Fitting a helical minibinder to an HPt domain

The target is an HPt domain-containing protein from Oceanospirillaceae, possibly just one domain of it. Its site mixes greasy leucines, valine and methionine with polar and charged groups. A binder has to cover the hydrocarbon without stranding those groups away from water, and our 70-residue minibinder approaches the problem with two helices.

Target sequence: MSGFSDIPVWNKADALTRLMNNQNLLDRVTDLYLSSTPCLLDKLKQSVTQNDLSAAQSEAHTLKGASGNIGAEQMMALFAAIEAAAKEQHEDEIQSLVEQLDSMYQTLEHELRQ

Starting binder: SKRERLREGHRIQRLMPEKLRRHNRDARRRAAAGGEGARPAAIAEPARKARILRRFMRNFAEFVDLIERS

The structures and binding changes described here all come from computer prediction, and none is measured. Each round makes several swaps in the working design, the best binder so far, and is compared with it.

1. Q: What do R22E and E62R do? A: The pair is predicted to be neutral and is not kept. Binder position 22, in the first helix, makes no lasting target contact with either charge. In the second helix, Glu62 only grazes target His61 and Thr62, whereas arginine lies against target His61 and hydrogen-bonds to it, to no evident gain.

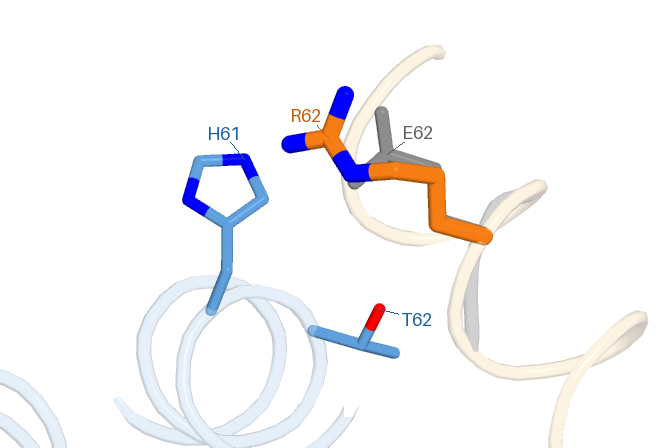
E62R beside target His61 and Thr62, with the old side chain gray, the new one orange and target residues blue. The close-ups each come from a single predicted structure, whose polar contacts are dashed; some don't hold up in repeat predictions, and the text doesn't count them.

2. Q: What if E68D joins R22E and E62R? A: Again the prediction is neutral, and the working design stays. Binder positions 22 and 68 have no steady target partner before or after. The new Arg62 rests on target His61, this time without the hydrogen bond.

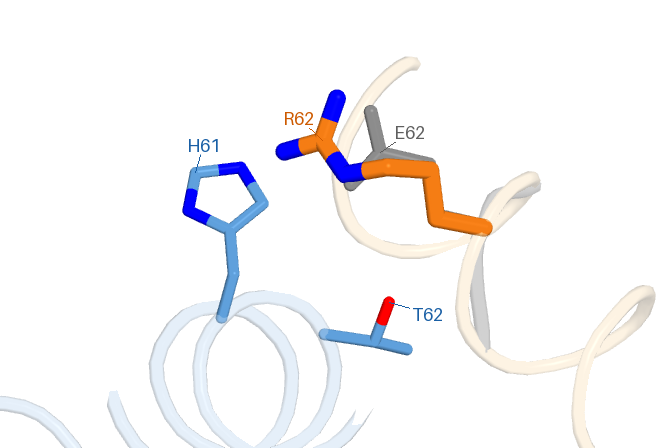
E62R with target His61 and Thr62.

3. Q: How do H23R, F56L and F60L fare? A: No real change in binding is expected, so they are dropped. Binder position 23 keeps touching target Met20. In the second helix, Leu56 trades phenylalanine's contacts with target Leu19 and Val29 for target Arg18, retaining its packing and backbone hydrogen bond with target Asn69. Binder Leu60 largely lets go of target Val29 and Leu32, while binder Ile12 picks up the latter. Smaller hydrophobes seem tolerable here, perhaps because neighbors compensate.

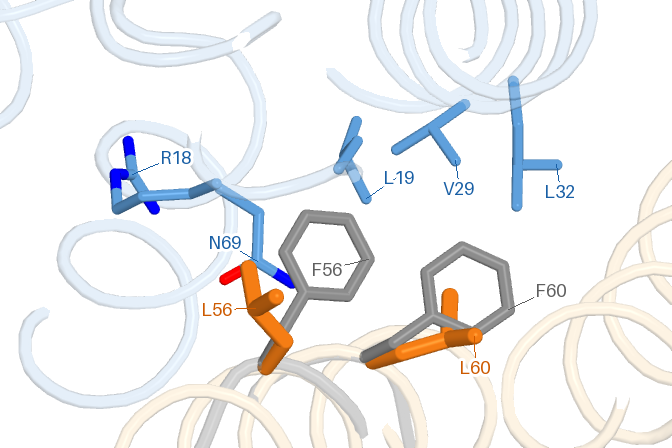
F56L and F60L among target Arg18, Leu19, Val29, Leu32 and Asn69.

4. Q: What comes of R11Y, K19R and F56P? A: They are predicted to destabilize the complex severely and are discarded. No reliable binding arrangement emerges, so the new contacts are unknown. Previously, binder Arg11 sat near the like-charged target Arg28, and binder Lys19 lay against target Met20 and Leu25. Proline is a plausible culprit, since it removes the Phe56 ring and disrupts helical hydrogen bonding, but it is not tested alone.

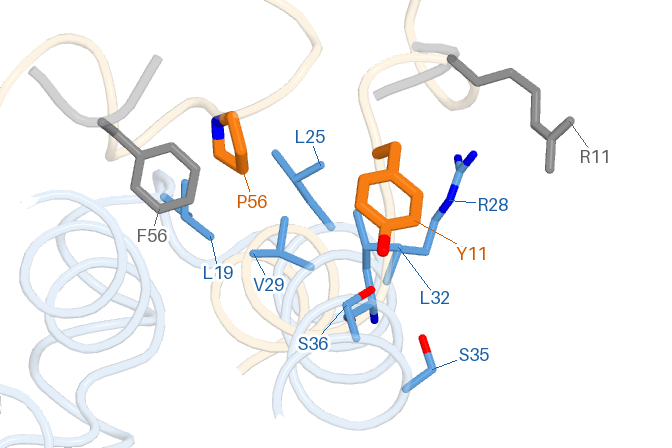
F56P and R11Y laid onto the earlier design's pose, near target Leu19, Arg28, Val29 and Leu32.

5. Q: And L15M, F56P and F63L? A: This variant is expected to be a far weaker binder and is set aside. Its placement is also unreliable. Binder Leu15 only brushed target Leu25 and Arg28, but the second helix's Phe63 covered target Leu32, Tyr33, Ser36, Leu40 and Ala66. The recurring proline deepens suspicion without settling blame.

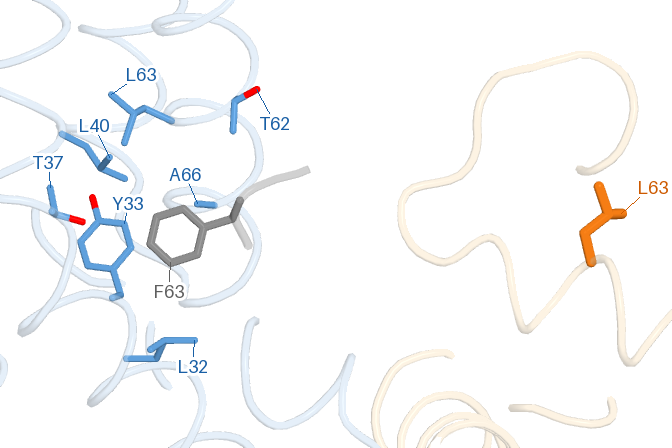
F63L laid onto the earlier design's pose, near target Leu32, Tyr33, Leu40 and Ala66.

6. Q: What happens with I52R and L53F? A: Their predicted effect is neutral, and neither is retained. Binder position 52 exchanges packing on target Arg18 for a salt bridge to target Asp14, but puts a positive charge near that same arginine. Binder Phe53 extends leucine's contact with target Met20 to target Leu19 and Leu25. Attraction and repulsion may offset each other.

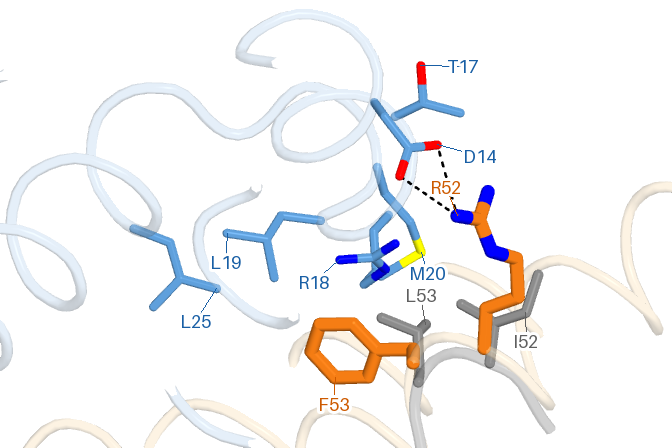
L53F and I52R with target Asp14, Arg18, Leu19, Met20 and Leu25.

7. Q: Where do F56S, F63H and R69V lead? A: The set is predicted to be strongly deleterious and is rejected. The binder has no dependable position on the target. Its Arg69 hardly reached target Lys43, so the likelier cause is replacing two well-packed phenylalanines with polar side chains, which are poor partners for hydrocarbon.

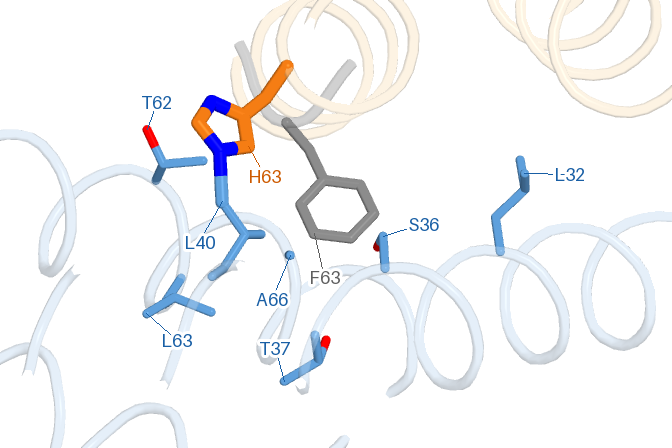
F63H near target Leu32, Ser36, Leu40 and Ala66.

8. Q: What about R5Q with L66Y? A: Binding is expected to be about the same, leaving the working design unchanged. Early in the first helix, Gln5 replaces arginine's hydrogen bond to target Ser36 with one to target Ser35's backbone. Binder Tyr66 keeps leucine's contacts with target Leu40, Lys43, Glu59 and Thr62, adding target Leu63 and a hydrogen bond to target Leu40's backbone. Possibly offsetting this, binder Asn59 loses its bond to target Asn69.

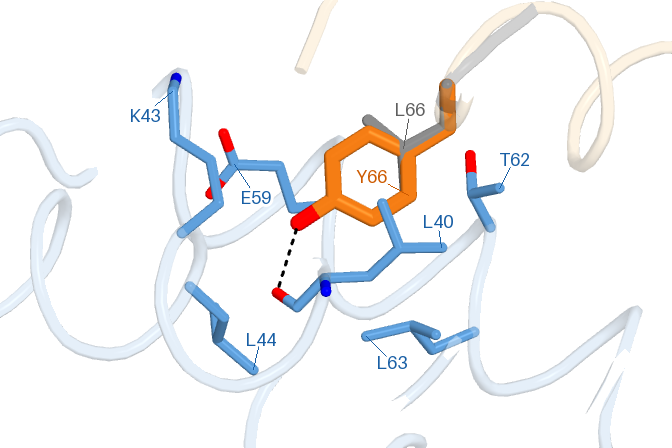
L66Y among target Leu40, Lys43, Glu59, Thr62 and Leu63.

9. Q: What does M16L do alongside R22E and E62R? A: The trio is predicted to stabilize the complex and becomes the working design. Binder Glu22 still has no steady partner, and binder Arg62 hydrogen-bonds to target His61 while packing on it and target Thr62. Those two swaps were neutral in round 1, which points to M16L, at least in their company. The contacts don't explain why: in the first helix, Met16 packed on target Leu25, whereas leucine merely skims it and target Leu19.

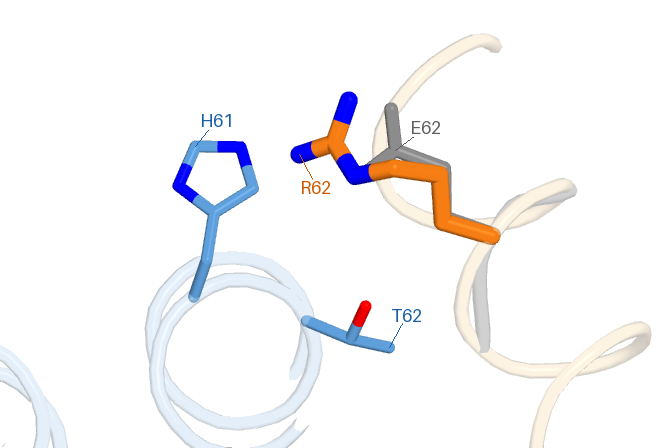
E62R next to target His61 and Thr62.

10. Q: How do K19L and P46D turn out? A: A stronger binder is expected, and both swaps carry forward. In the working design, the first helix's Lys19 only brushes target Asn22 and Leu25. Leucine packs against target Leu19 and the loop residue Met20, a sensible hydrophobic match. Binder Leu15 also settles on target Leu25, and binder Lys49 on target Met20. Position 46 makes no steady contact either way, but removing proline could help the binder's second helix, so the credit cannot be divided.

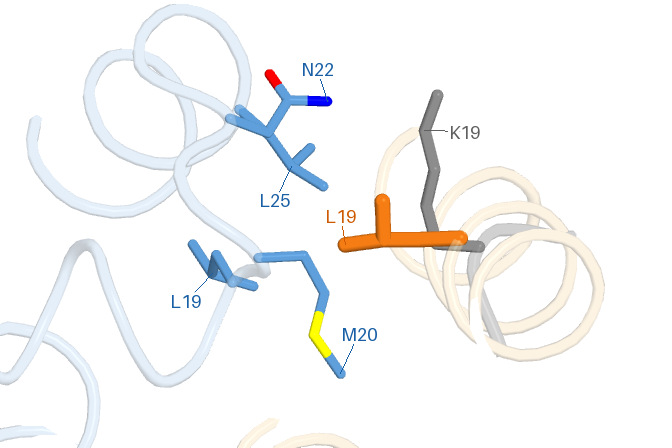
K19L with target Leu19, Met20, Asn22 and Leu25.

11. Q: What follows from L15F and N59S? A: They are predicted to be neutral and are left behind. Binder Phe15 touches target Leu25 as leucine did. In the second helix, the shorter Ser59 stays against target Gly65 but loses asparagine's hydrogen bond to target Asn69, suggesting that bond is dispensable.

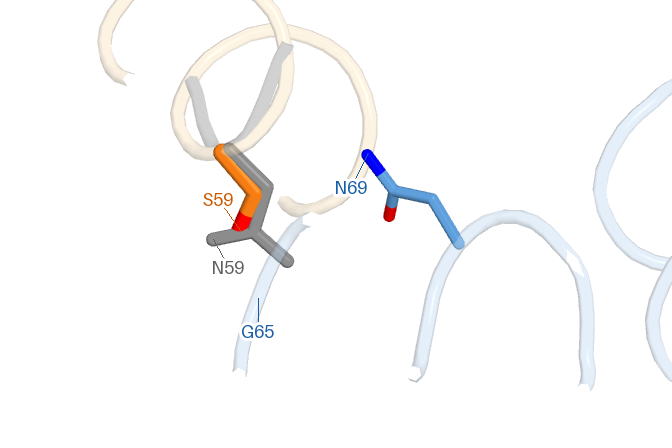
N59S beside target Gly65 and Asn69.

12. Q: How does the binder respond to R5Q, L16N and F63W? A: The combination is predicted to be deleterious and is not adopted. Binder Gln5 bonds to target Ser35's backbone as in round 8, and binder Asn16 barely reaches target Leu25. Binder Trp63 gains target Val29 and a hydrogen bond to target Ser36, but leaves target Leu40. Binder Leu15 and Leu19 each lose a hydrophobic contact. Either tryptophan's bulk or asparagine's polarity could be responsible.

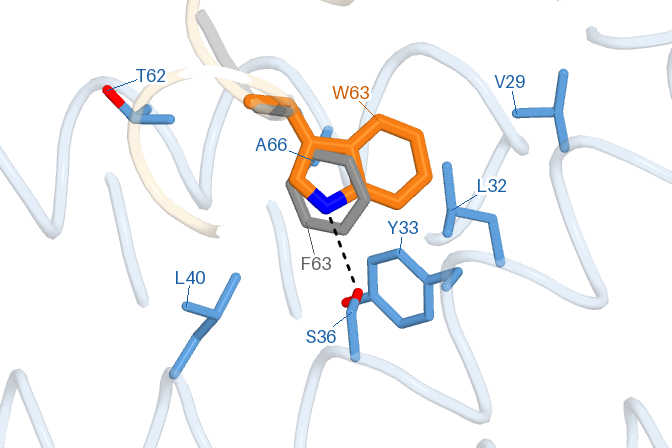
F63W among target Val29, Leu32, Tyr33, Ser36, Leu40 and Ala66.

13. Q: What is the effect of R5N and R62H? A: Predicted stability hardly moves, so the working design stands. Binder Asn5 still touches target Leu32 and hydrogen-bonds to target Ser35 and Ser36. Binder His62 gives up arginine's packing on target His61 and only grazes target Thr62. Neither arginine appears essential.

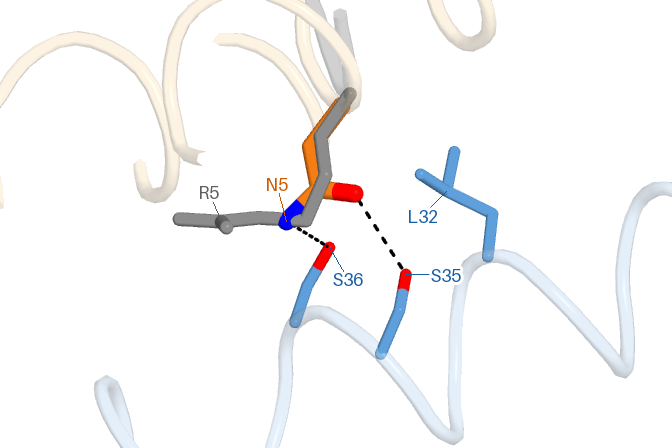
R5N with target Leu32, Ser35 and Ser36.

14. Q: What do R5L, L16I and F63D bring? A: A much weaker binder is expected, and the swaps are abandoned. Binder Leu5 keeps arginine's packing without its hydrogen bond, and binder Ile16 just skims target Leu25. Binder Asp63 bonds to target Asn69 but retains only target Ala66 from phenylalanine's partners. Binder Phe56 and Asn59 both lose their bonds to target Asn69. A charge in this greasy spot is the likeliest problem, though it is not isolated.

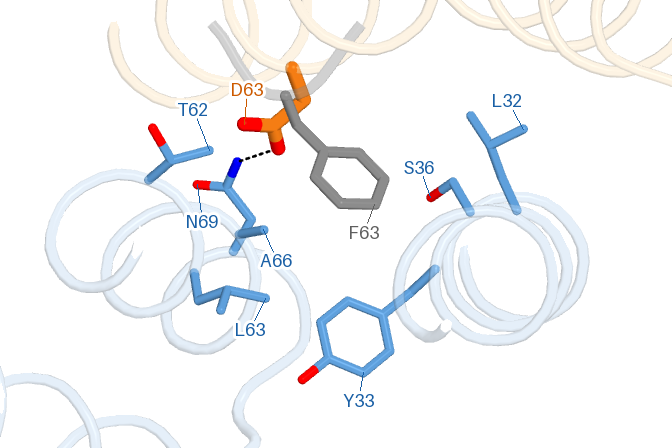
F63D near target Leu32, Tyr33, Ala66 and Asn69.

15. Q: What happens with I12L and F63L? A: This pair is predicted to be neutral and is not taken forward. In the first helix, Leu12 holds target Arg28 and Val29 but loses isoleucine's contact with target Leu25. Binder Leu63, like aspartate, packs only on target Ala66, so hydrophobic character may matter more here than reach. The result also shifts suspicion for round 5 toward F56P.

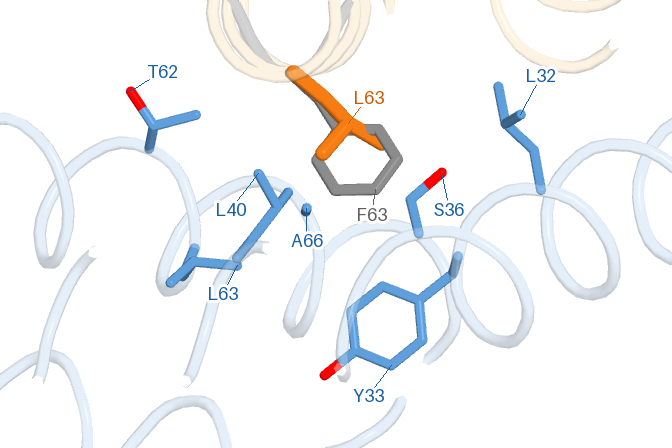
F63L with target Leu32, Tyr33, Leu40 and Ala66.

16. Q: How about R62H and I67N? A: The variant is expected to bind about as well and is passed over. Binder His62 keeps target Thr62 but loses target His61. Near the second helix's end, Asn67 exchanges isoleucine's packing on target Leu32 and Ser36 for contact with target Leu40 and a hydrogen bond to that serine. Binder Arg5 loses its own bond to the serine, so the trade may be even.

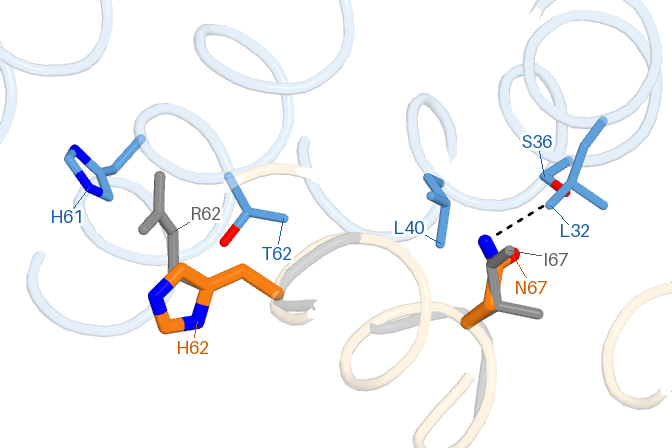
I67N and R62H with target Leu32, Ser36, Leu40, His61 and Thr62.

17. Q: What do L15Y and N59L change? A: The prediction is neutral, and they are not kept. Binder Tyr15 rests on target Leu25 like leucine. Binder Leu59 packs on target Gly65 and Asn69 without asparagine's hydrogen bond, and binder Arg62 leaves target His61 and Thr62. These polar contacts again look optional.

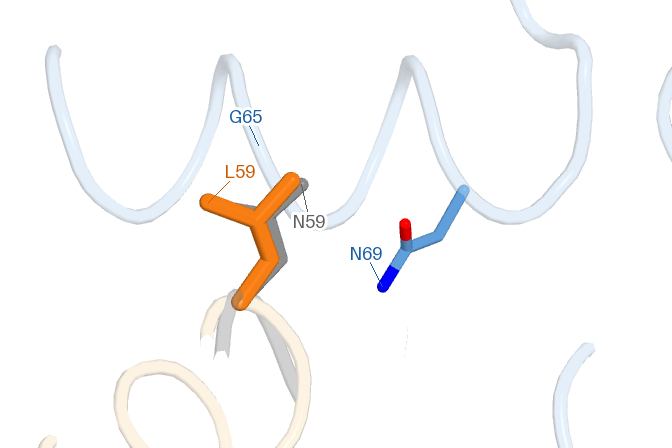
N59L beside target Gly65 and Asn69.

The best design overall comes from round 10 and carries M16L, K19L, R22E, P46D and E62R. Its modelled interface is confident, and it is expected to be a far stronger binder than the start.

Final binder: SKRERLREGHRIQRLLPELLREHNRDARRRAAAGGEGARPAAIAEDARKARILRRFMRNFARFVDLIERS

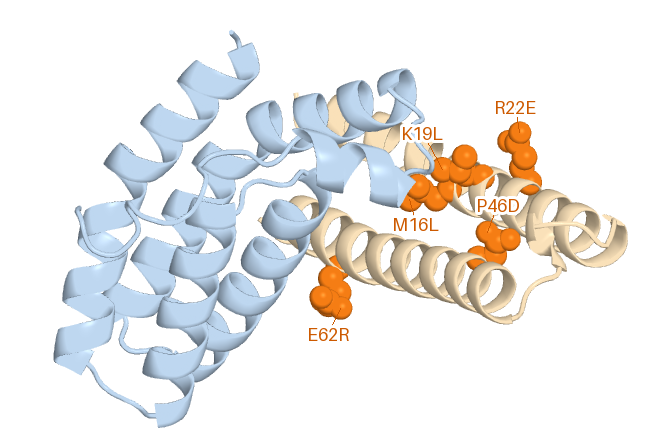
The whole final complex, with the target pale blue, the binder pale orange and side chains that differ from the start as orange spheres.

So what does this target want? The predictions favor hydrophobic side chains at binder positions 56 and 63, facing target Leu19, Val29, Leu32, Tyr33, Leu40 and Ala66. Phenylalanine suits both, and leucine is tolerated at each in separate variants. Binder Ile12, Leu15 and Phe60 extend that cover, and the favored design adds leucines at 16 and 19, near target Leu19, Met20 and Leu25.

Binder positions 5, 59, 62, 66 and 67 accept varied side chains, and new hydrogen bonds there bring no clear predicted gain. The swaps to avoid, though each is seen only in combination, are proline or serine at binder position 56 and histidine or aspartate at 63. Tryptophan at 63 and asparagine at 16 also deserve caution.